# Substitutions in a minibinder against a bacterial enoyl-CoA hydratase

The starting design is a 63-residue minibinder whose first strand pairs with a strand of the target, a bacterial enoyl-CoA hydratase. A loop and two helices cover the neighbouring hydrophobic surface. All structures and binding effects described here are computed, not measured.

Target sequence: MIAAVDGPAVGFGCDLALACDLRVASTAAYFEEKFVAIGLMPDGGGTFHLPRLIGLGRALEHLLLGTRIDAQRAEALGLVSRVVEPDALREEALRLARRLAEGPPRALAAIKHATRASLDASLAQALDRERQGQLALLATEDVREGVTAFLQRRPPVFQGR

Starting design: SITLIEVTEDGEIRELTLDLSGGPIPTEEQVRRLAEFAPDEMSRVLQNLRRTLGFIARLRRRQ

Folding the sequences together gives this model.
């Protein structure tokens, strides 16, 4: 899931954007937890995602003080991968989505699962998960297509089988 | 606003735009639209939100 943020991502809106796999922002975007301003805490995963994206120290600063992360700072922290003008935002996000849609669906799902699971796993557990995922992928038609296309110097056509 | 873009297993692209600029708590309509858009991905988050929205609704009735 890709989040394209134009203007405010406040409270739950911030948590929702943090929960996505990819984030792109306009120059007008800002991220702001702000739950503390009404005596609440994040309930969309902000206390989990924000420290994993920007580090514990900066996450605590923004969560406890309810302060804003503007688009330029979000890019510098690695919170978003791209910052574009507002009128280019939707097309940039769709460009990323189309690249993923043309990719191998089973491999993408396995990568996403293993990458997200690794954040609280040992290296040994992560390597076991990669081995199991890779064994399943080696049995797919998409791997045969991917290898064949590579050897033939042509673009692969993935079908999710 | 936030636009969510999902790539389905069939390679289709779906999107949902939410205006979440009104403060830290979403409206019930925004939660409903999100639940329809991404029911499996958002299930735990939606459970937590329902509790918060229920509490706020009770506070409004006691004004």
């Amino acid at each position: 899931m890709i989040a394209a943020v134009d203007g405010p991502a406040v409270g739950f809106g911030c948590d929702l954007a943090l929960a996505c796999d990819l984030r792109v922002a306009s120059t007008a975007a800002y991220f702001e937890e702000k739950f503390v301003a009404i005596g609440l805490m994040p309930d969309g995963g902000g206390t989990f995602h924000l420290p994993r994206l920007i580090g514990l120290g900066r996450a605590l600063e923004h969560l406890l003080l309810g302060t804003r992360i503007d688009a330029q700072r979000a890019e510098a922290l690695g919170l978003v991968s791209r910052v574009v003008e507002p009128d280019a935002l939707r097309e940039e996000a769709l460009r990323l989505a189309r690249r993923l849609a043309e990719g191998p669906p089973r491999a993408l799902a396995a990568i996403k699962h293993a990458t997200r699971a690794s954040l609280d796993a040992s290296l040994a557990q992560a390597l076991d998960r990669e081995r199991q995922g890779q064994l399943a992928l080696l049995a797919t038609e998409d791997v045969r297509e991917g290898v064949t296309a590579f050897l033939q110097r042509r673009p692969p056509v993935f079908q999710g089988r | 606003s936030i636009t969510l873009i999902e790539v389905t297993e069939d390679g289709e692209i779906r999107e949902l735009t939410l205006d979440l600029s009104g403060g830290p708590i979403p409206t019930e309509e925004q939660v409903r639209r999100l639940a329809e858009f991404a029911p499996d991905e958002m299930s735990r988050v939606l459970q937590n939100l329902r509790r918060t929205l229920g509490f706020i609704a009770r506070l409004r009735r006691r004004q």

Each design is compared with the reference, the best design so far, and its substitutions carry forward only if it becomes the reference. Residues are the binder's unless assigned to the target.

## Leu4Tyr/Ile5Ala/Asn48Asp

In the first strand, Leu4 contacts target Met1 and Leu16, and Ile5 meets target Ala93. Helical Asn48 grazes target Asp43. The design is predicted to bind worse. Tyr4 adds target Ala3 and Cys20, but Ala5 keeps only its backbone hydrogen bond and Asp48 makes no steady contact, possibly repelled by target Asp43.

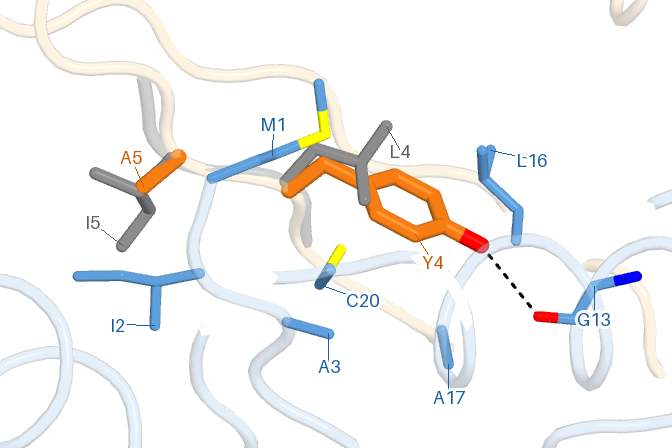
Leu4Tyr/Ile5Ala near target Met1, Ala3, Leu16 and Cys20, with old side chains gray, new ones orange and target residues blue. Dashes in these pictures mark polar contacts in a single prediction; some don't hold up in repeat predictions, and the text doesn't count them.

## Ser1Met/Ile5Val/Leu20Phe

Ser1 and Ile5 pair through their backbones with target Asp6 and Ile2, while Leu20, in the loop, rests on target Gly13. This design is expected to be a stronger binder and becomes the reference. Both backbone bonds persist, although Val5 loses target Ala93. Phe20 spans target Phe12, Gly13 and Leu16, plausibly filling space the glycine leaves open, but its contribution is not isolated.

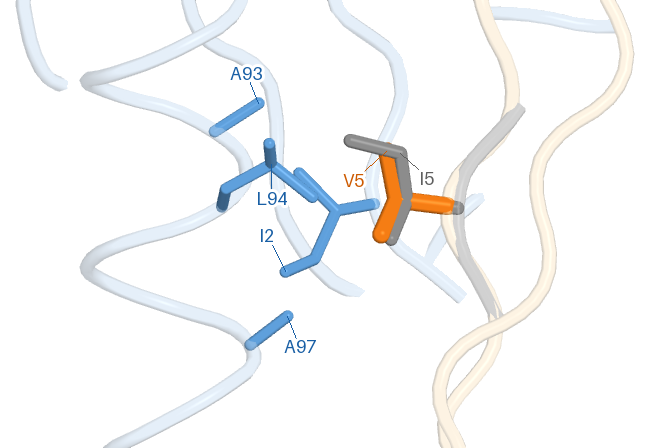
Ile5Val near target Ile2, Ala93 and Ala97.

## Val7Lys/Leu18Ala/Phe20Ile

Val7 lies against target Ala97 and Ala101, Leu18 brushes target Leu16, and Phe20 covers target Phe12, Gly13 and Leu16. Predicted binding is far worse. Lys7 loses target Ala97, and neither Ala18 nor Ile20 reaches target Leu16, suggesting poorer coverage of two nonpolar patches.

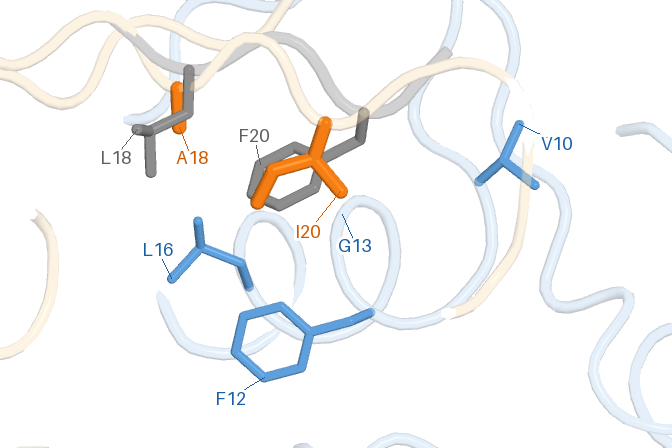
Phe20Ile/Leu18Ala near target Phe12, Gly13 and Leu16.

## Leu4Arg/Glu6Arg/Pro24Lys

Leu4 and Glu6 both touch target Met1. Pro24, in the loop, hydrogen-bonds to the backbone of target Phe12 and contacts target Phe35 and Ile38. A far weaker binder is expected. Lys24 trades all these interactions for target Lys34. Arg4 bonds to the backbone of target Leu16 but places a charge in hydrophobic surroundings, another likely cost.

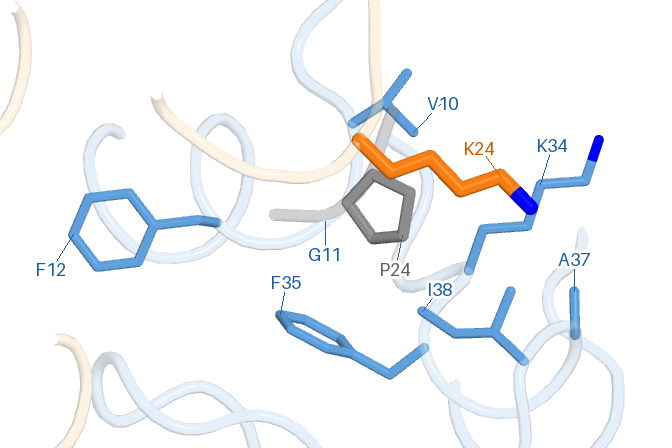
Pro24Lys near target Phe12, Lys34, Phe35 and Ile38.

## Phe20Tyr/Gly23Ser/Leu34Lys

Phe20 and the first helix's Leu34 both contact target Phe12 and Leu16, while Gly23 skims target Val10. The design is predicted to bind far worse. Tyr20 and Met42 lose target Leu16, and Lys34 loses target Phe12. The added hydroxyl and charge may suit this nonpolar cluster poorly.

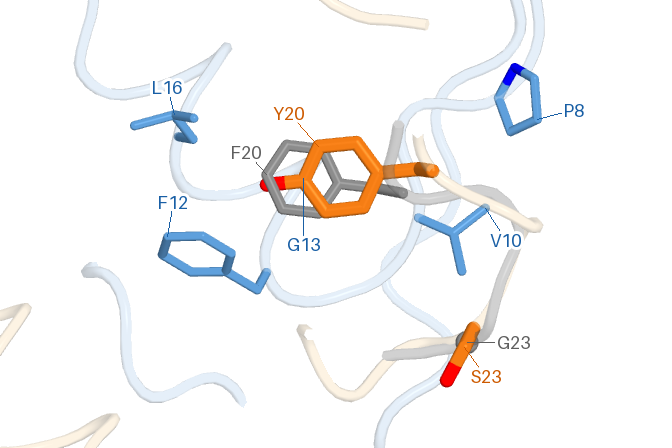
Phe20Tyr/Gly23Ser near target Val10, Phe12 and Leu16.

## Met1Leu/Glu15Asp/Phe37Ala

Met1 pairs with target Asp6, Glu15 in the second strand forms a salt bridge with target Arg90, and helical Phe37 touches target Met1. The result is expected to be a much weaker binder. The pairing and salt bridge survive, but Asp15 loses a contact with target Leu94 and Ala37 leaves the interface. Removing the ring may also loosen the binder's own core.

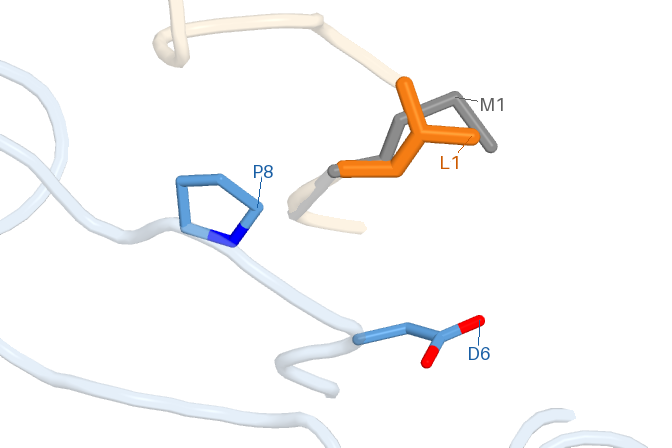
Met1Leu near target Asp6 and Pro8.

## Pro24Trp/Ile25Val/Ala38Met

Pro24 and Ile25 share target Ile38, and Ala38 lightly touches target Met1. Binding is predicted to worsen. Trp24 keeps proline's contacts and adds target Lys34, and Met38 settles against target Met1, but Val25 loses target Ile38. The added contacts may not compensate for that loss or for proline's rigidity.

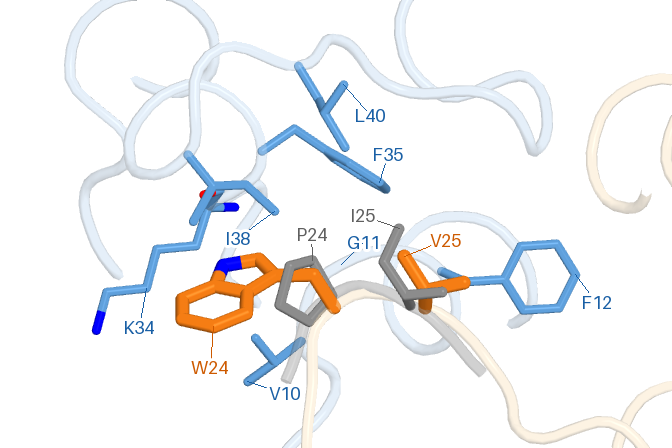
Pro24Trp/Ile25Val near target Lys34, Phe35 and Ile38.

## Glu6Phe/Phe20Asn/Ala38Leu

Glu6 and, marginally, Ala38 contact target Met1, while Phe20 covers target Phe12, Gly13 and Leu16. Predicted binding is about the same, so the reference stays. Asn20 shifts toward target Ala9 and hydrogen-bonds to the backbone of target Val10. Leu38 engages target Met1, and Asn48 bonds to the backbone of target Asp43. These gains may offset lost hydrophobic contacts.

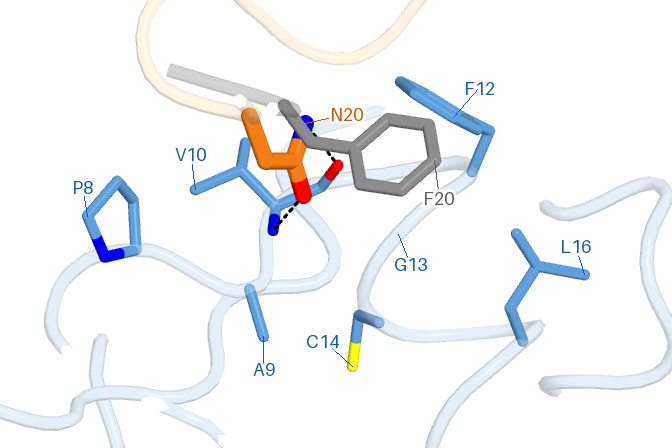
Phe20Asn near target Ala9, Val10 and Phe12.

## Phe20Ile/Pro24Ile/Met42Gln

Phe20 and the second helix's Met42 both reach target Leu16, and Pro24 sits against target Phe35 and Ile38. This combination is expected to be a weaker binder. Ile24 preserves proline's contacts, but Ile20 loses target Phe12 and Leu16, and polar Gln42 disengages. Thinner hydrophobic packing is a likely cause.

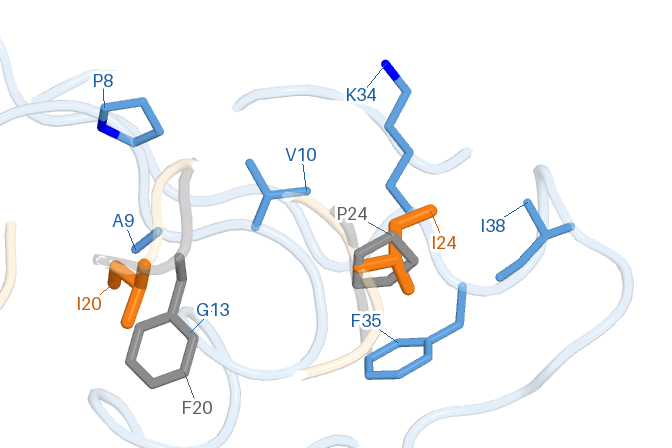
Pro24Ile/Phe20Ile near target Gly13, Phe35 and Ile38.

## Glu15Gly/Phe20Lys/Pro24Ala

Glu15 bridges to target Arg90, Phe20 covers target Gly13 and its neighbours, and Pro24 bonds to target Phe12. The design is predicted to bind worse. Gly15 and Lys20 make no lasting contact, and Ala24 bonds to target Val10 instead. The lost salt bridge and the loop's reduced grip could each contribute.

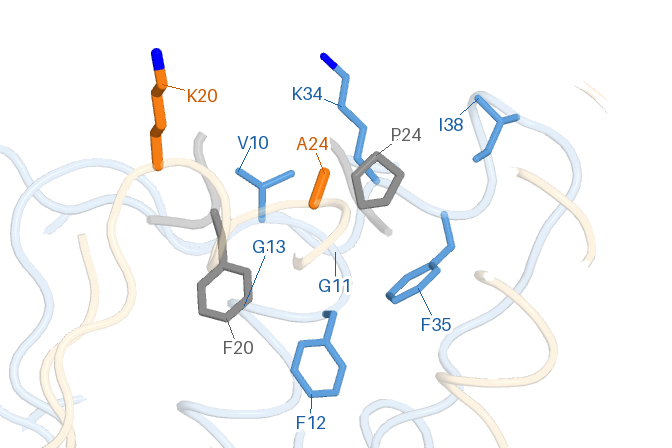
Pro24Ala/Phe20Lys near target Val10, Phe12 and Phe35.

## Ile2Leu/Ala38Met/Leu49Phe

Ile2 contacts target Val5, Ala9 and Gly13, Ala38 grazes target Met1, and helical Leu49 meets target Phe12. A weaker binder is expected. Leu2 swings toward target Leu16 and Ala17, Met38 engages target Met1, and Phe49 adds target Asp43 and Gly44. These contacts do not explain the decline, although crowding is possible.

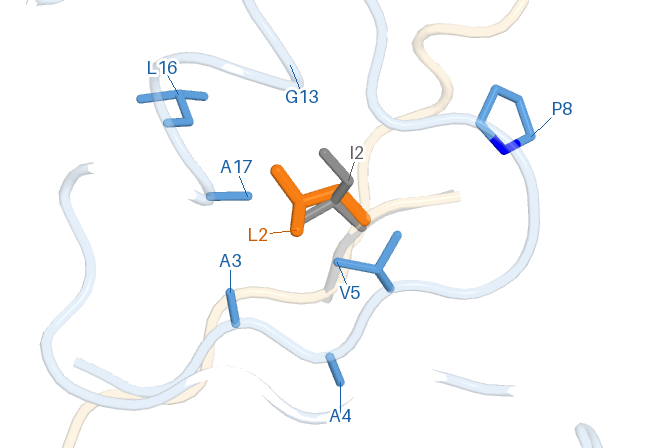
Ile2Leu near target Ala3, Gly13, Leu16 and Ala17.

## Ile2Val/Glu9Pro/Val45Ile

Ile2 lies on target Val5, Ala9 and Gly13, Glu9 in a loop brushes target Pro105, and helical Val45 contacts target Phe12 and Gly44. Predicted binding is essentially unchanged, and the reference stands. Val2 retains only target Ala9, while Pro9 and Ile45 keep their partners. A new backbone bond between Met1 and target Pro8 may balance the loss.

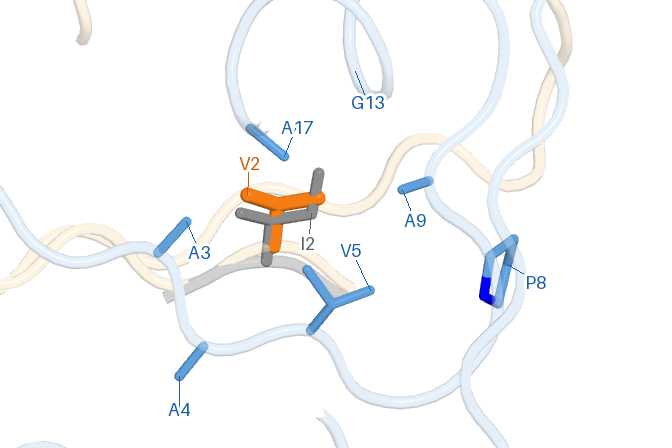
Ile2Val near target Val5, Pro8 and Ala9.

## Thr3Val/Gly23Arg/Phe37Leu

Thr3 pairs with target Ala4, Gly23 skims target Val10, and Phe37 touches target Met1. The design is predicted to bind far worse. Val3 and Leu37 keep these contacts, but Arg23 makes none, and loop residues Phe20, Ser21 and Pro24 lose target Leu16, Pro8 and Phe35, respectively. The loop may need glycine's backbone freedom.

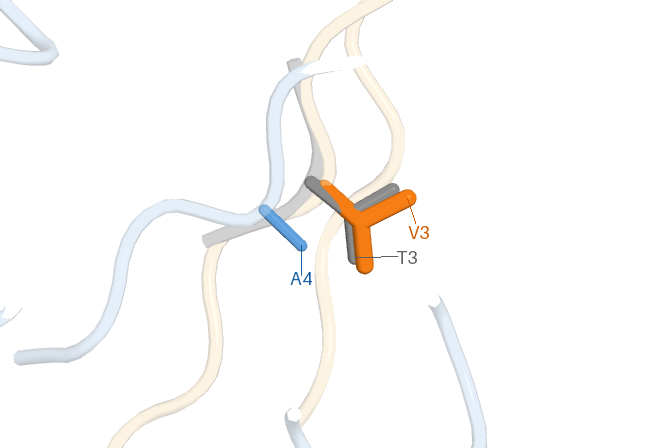
Thr3Val beside target Ala4.

## Thr3Val/Glu6Lys/Glu15Asp

Thr3 pairs with target Ala4, Glu6 touches target Met1, and Glu15 contacts target Arg90 and Leu94. Binding is expected to be comparable, leaving the reference in place. The pairing and salt bridge hold, though Lys6 only grazes target Met1. Thr3Val and Glu15Asp thus appear tolerated, which points to their companion substitutions in the earlier large declines. Both of those designs replace Phe37.

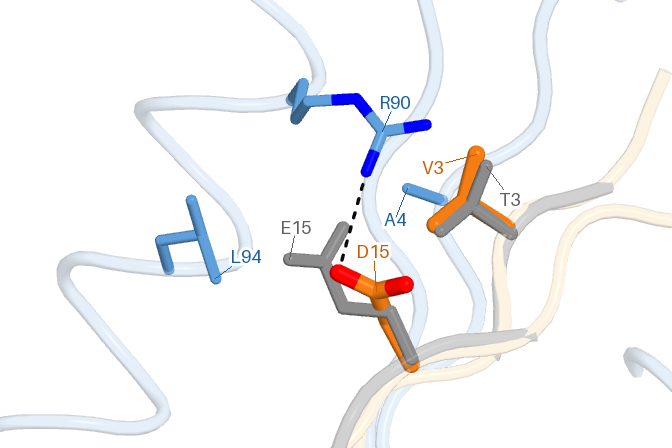
Thr3Val/Glu15Asp with target Ala4, Arg90 and Leu94.

## Ile2Val/Val45Ile/Leu49Val

Ile2 rests on target Val5, Ala9 and Gly13, while Val45 and Leu49 both contact target Phe12. This design is predicted to bind better and becomes the reference. Val2 keeps target Ala9, Met1 again bonds to target Pro8, and both helical positions retain target Phe12. The neutral Ile2Val/Glu9Pro/Val45Ile design suggests that Leu49Val matters, perhaps by making room for Ile45, but that design's proline clouds the comparison.

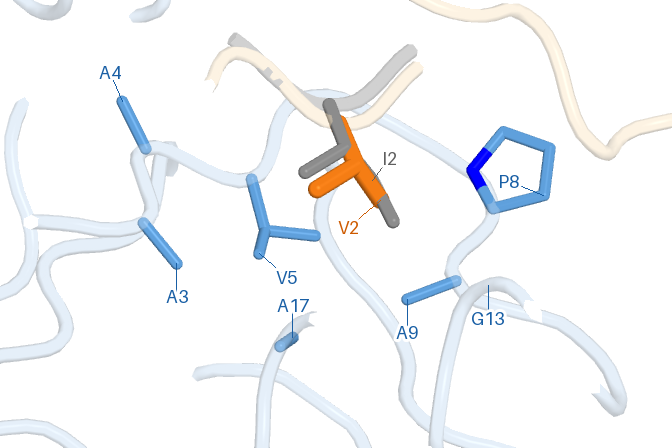
Ile2Val near target Pro8, Ala9 and Gly13.

## Glu9Pro/Ser43Ala/Arg58Glu

Glu9 brushes target Pro105, while Ser43 and Arg58 in the second helix have no steady target contact. No clear change in binding is predicted, and the reference stays. The replacements remain equally peripheral, which probably explains their small effect.

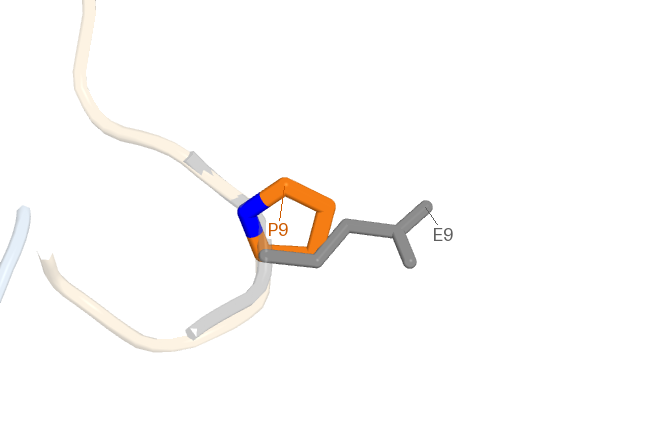
Glu9Pro, with no target residue close enough to be drawn.

## Glu6Arg/Phe20Met/Glu41Leu

Glu6 touches target Met1, Phe20 spans target Phe12, Gly13 and Leu16, and helical Glu41 has no stable partner. The design is expected to be a weaker binder. Leu41 reaches target Met1 as Arg6 withdraws. Met20 gains a backbone bond to target Val10 but loses target Phe12 and Leu16, apparently without enough compensation.

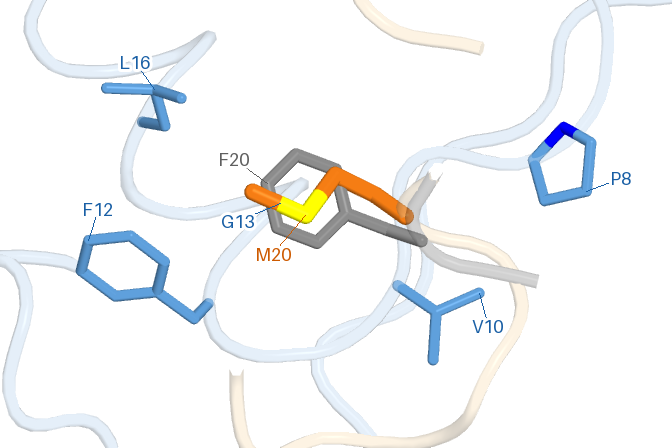
Phe20Met near target Val10, Phe12, Gly13 and Leu16.

## The final design

The best design carries Ser1Met/Ile2Val/Ile5Val/Leu20Phe/Val45Ile/Leu49Val. It is predicted to bind better than the start, with a confidently modelled interface.

Final sequence: MVTLVEVTEDGEIRELTLDFSGGPIPTEEQVRRLAEFAPDEMSRILQNVRRTLGFIARLRRRQ

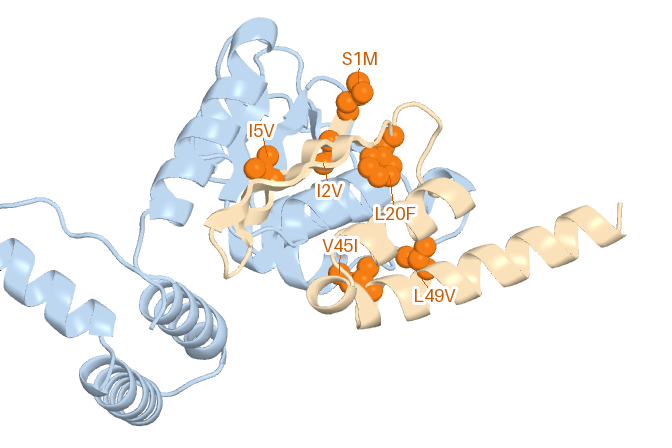
The final complex, with the target pale blue, the binder pale orange and side chains that differ from the start as orange spheres.

## What the target wants from a binder

The predictions favor a strand that pairs with the target through the backbones of positions 1, 3 and 5, beside a hydrophobic cluster around target Phe12 and Leu16. That cluster uses Leu4, Phe20, Pro26, Leu34, Met42, and the branched Ile45 and Val49. Phenylalanine is the preferred residue at position 20, although a design with a hydrogen-bonding asparagine there holds level.

In the loop, the predictions favor Gly23, then Pro24 and Ile25 against target Ile38. Nonpolar Val7 and an acidic residue at position 15 suit the target helix bearing Ala97 and Arg90. Phe37 is worth keeping, though it has no steady target contact in the final model.

Because substitutions come in groups, individual effects remain inferences. The predictions argue against charge at positions 4, 7, 20 and 34, against replacing Gly23 or Pro24, and against adding bulk merely to gain contacts.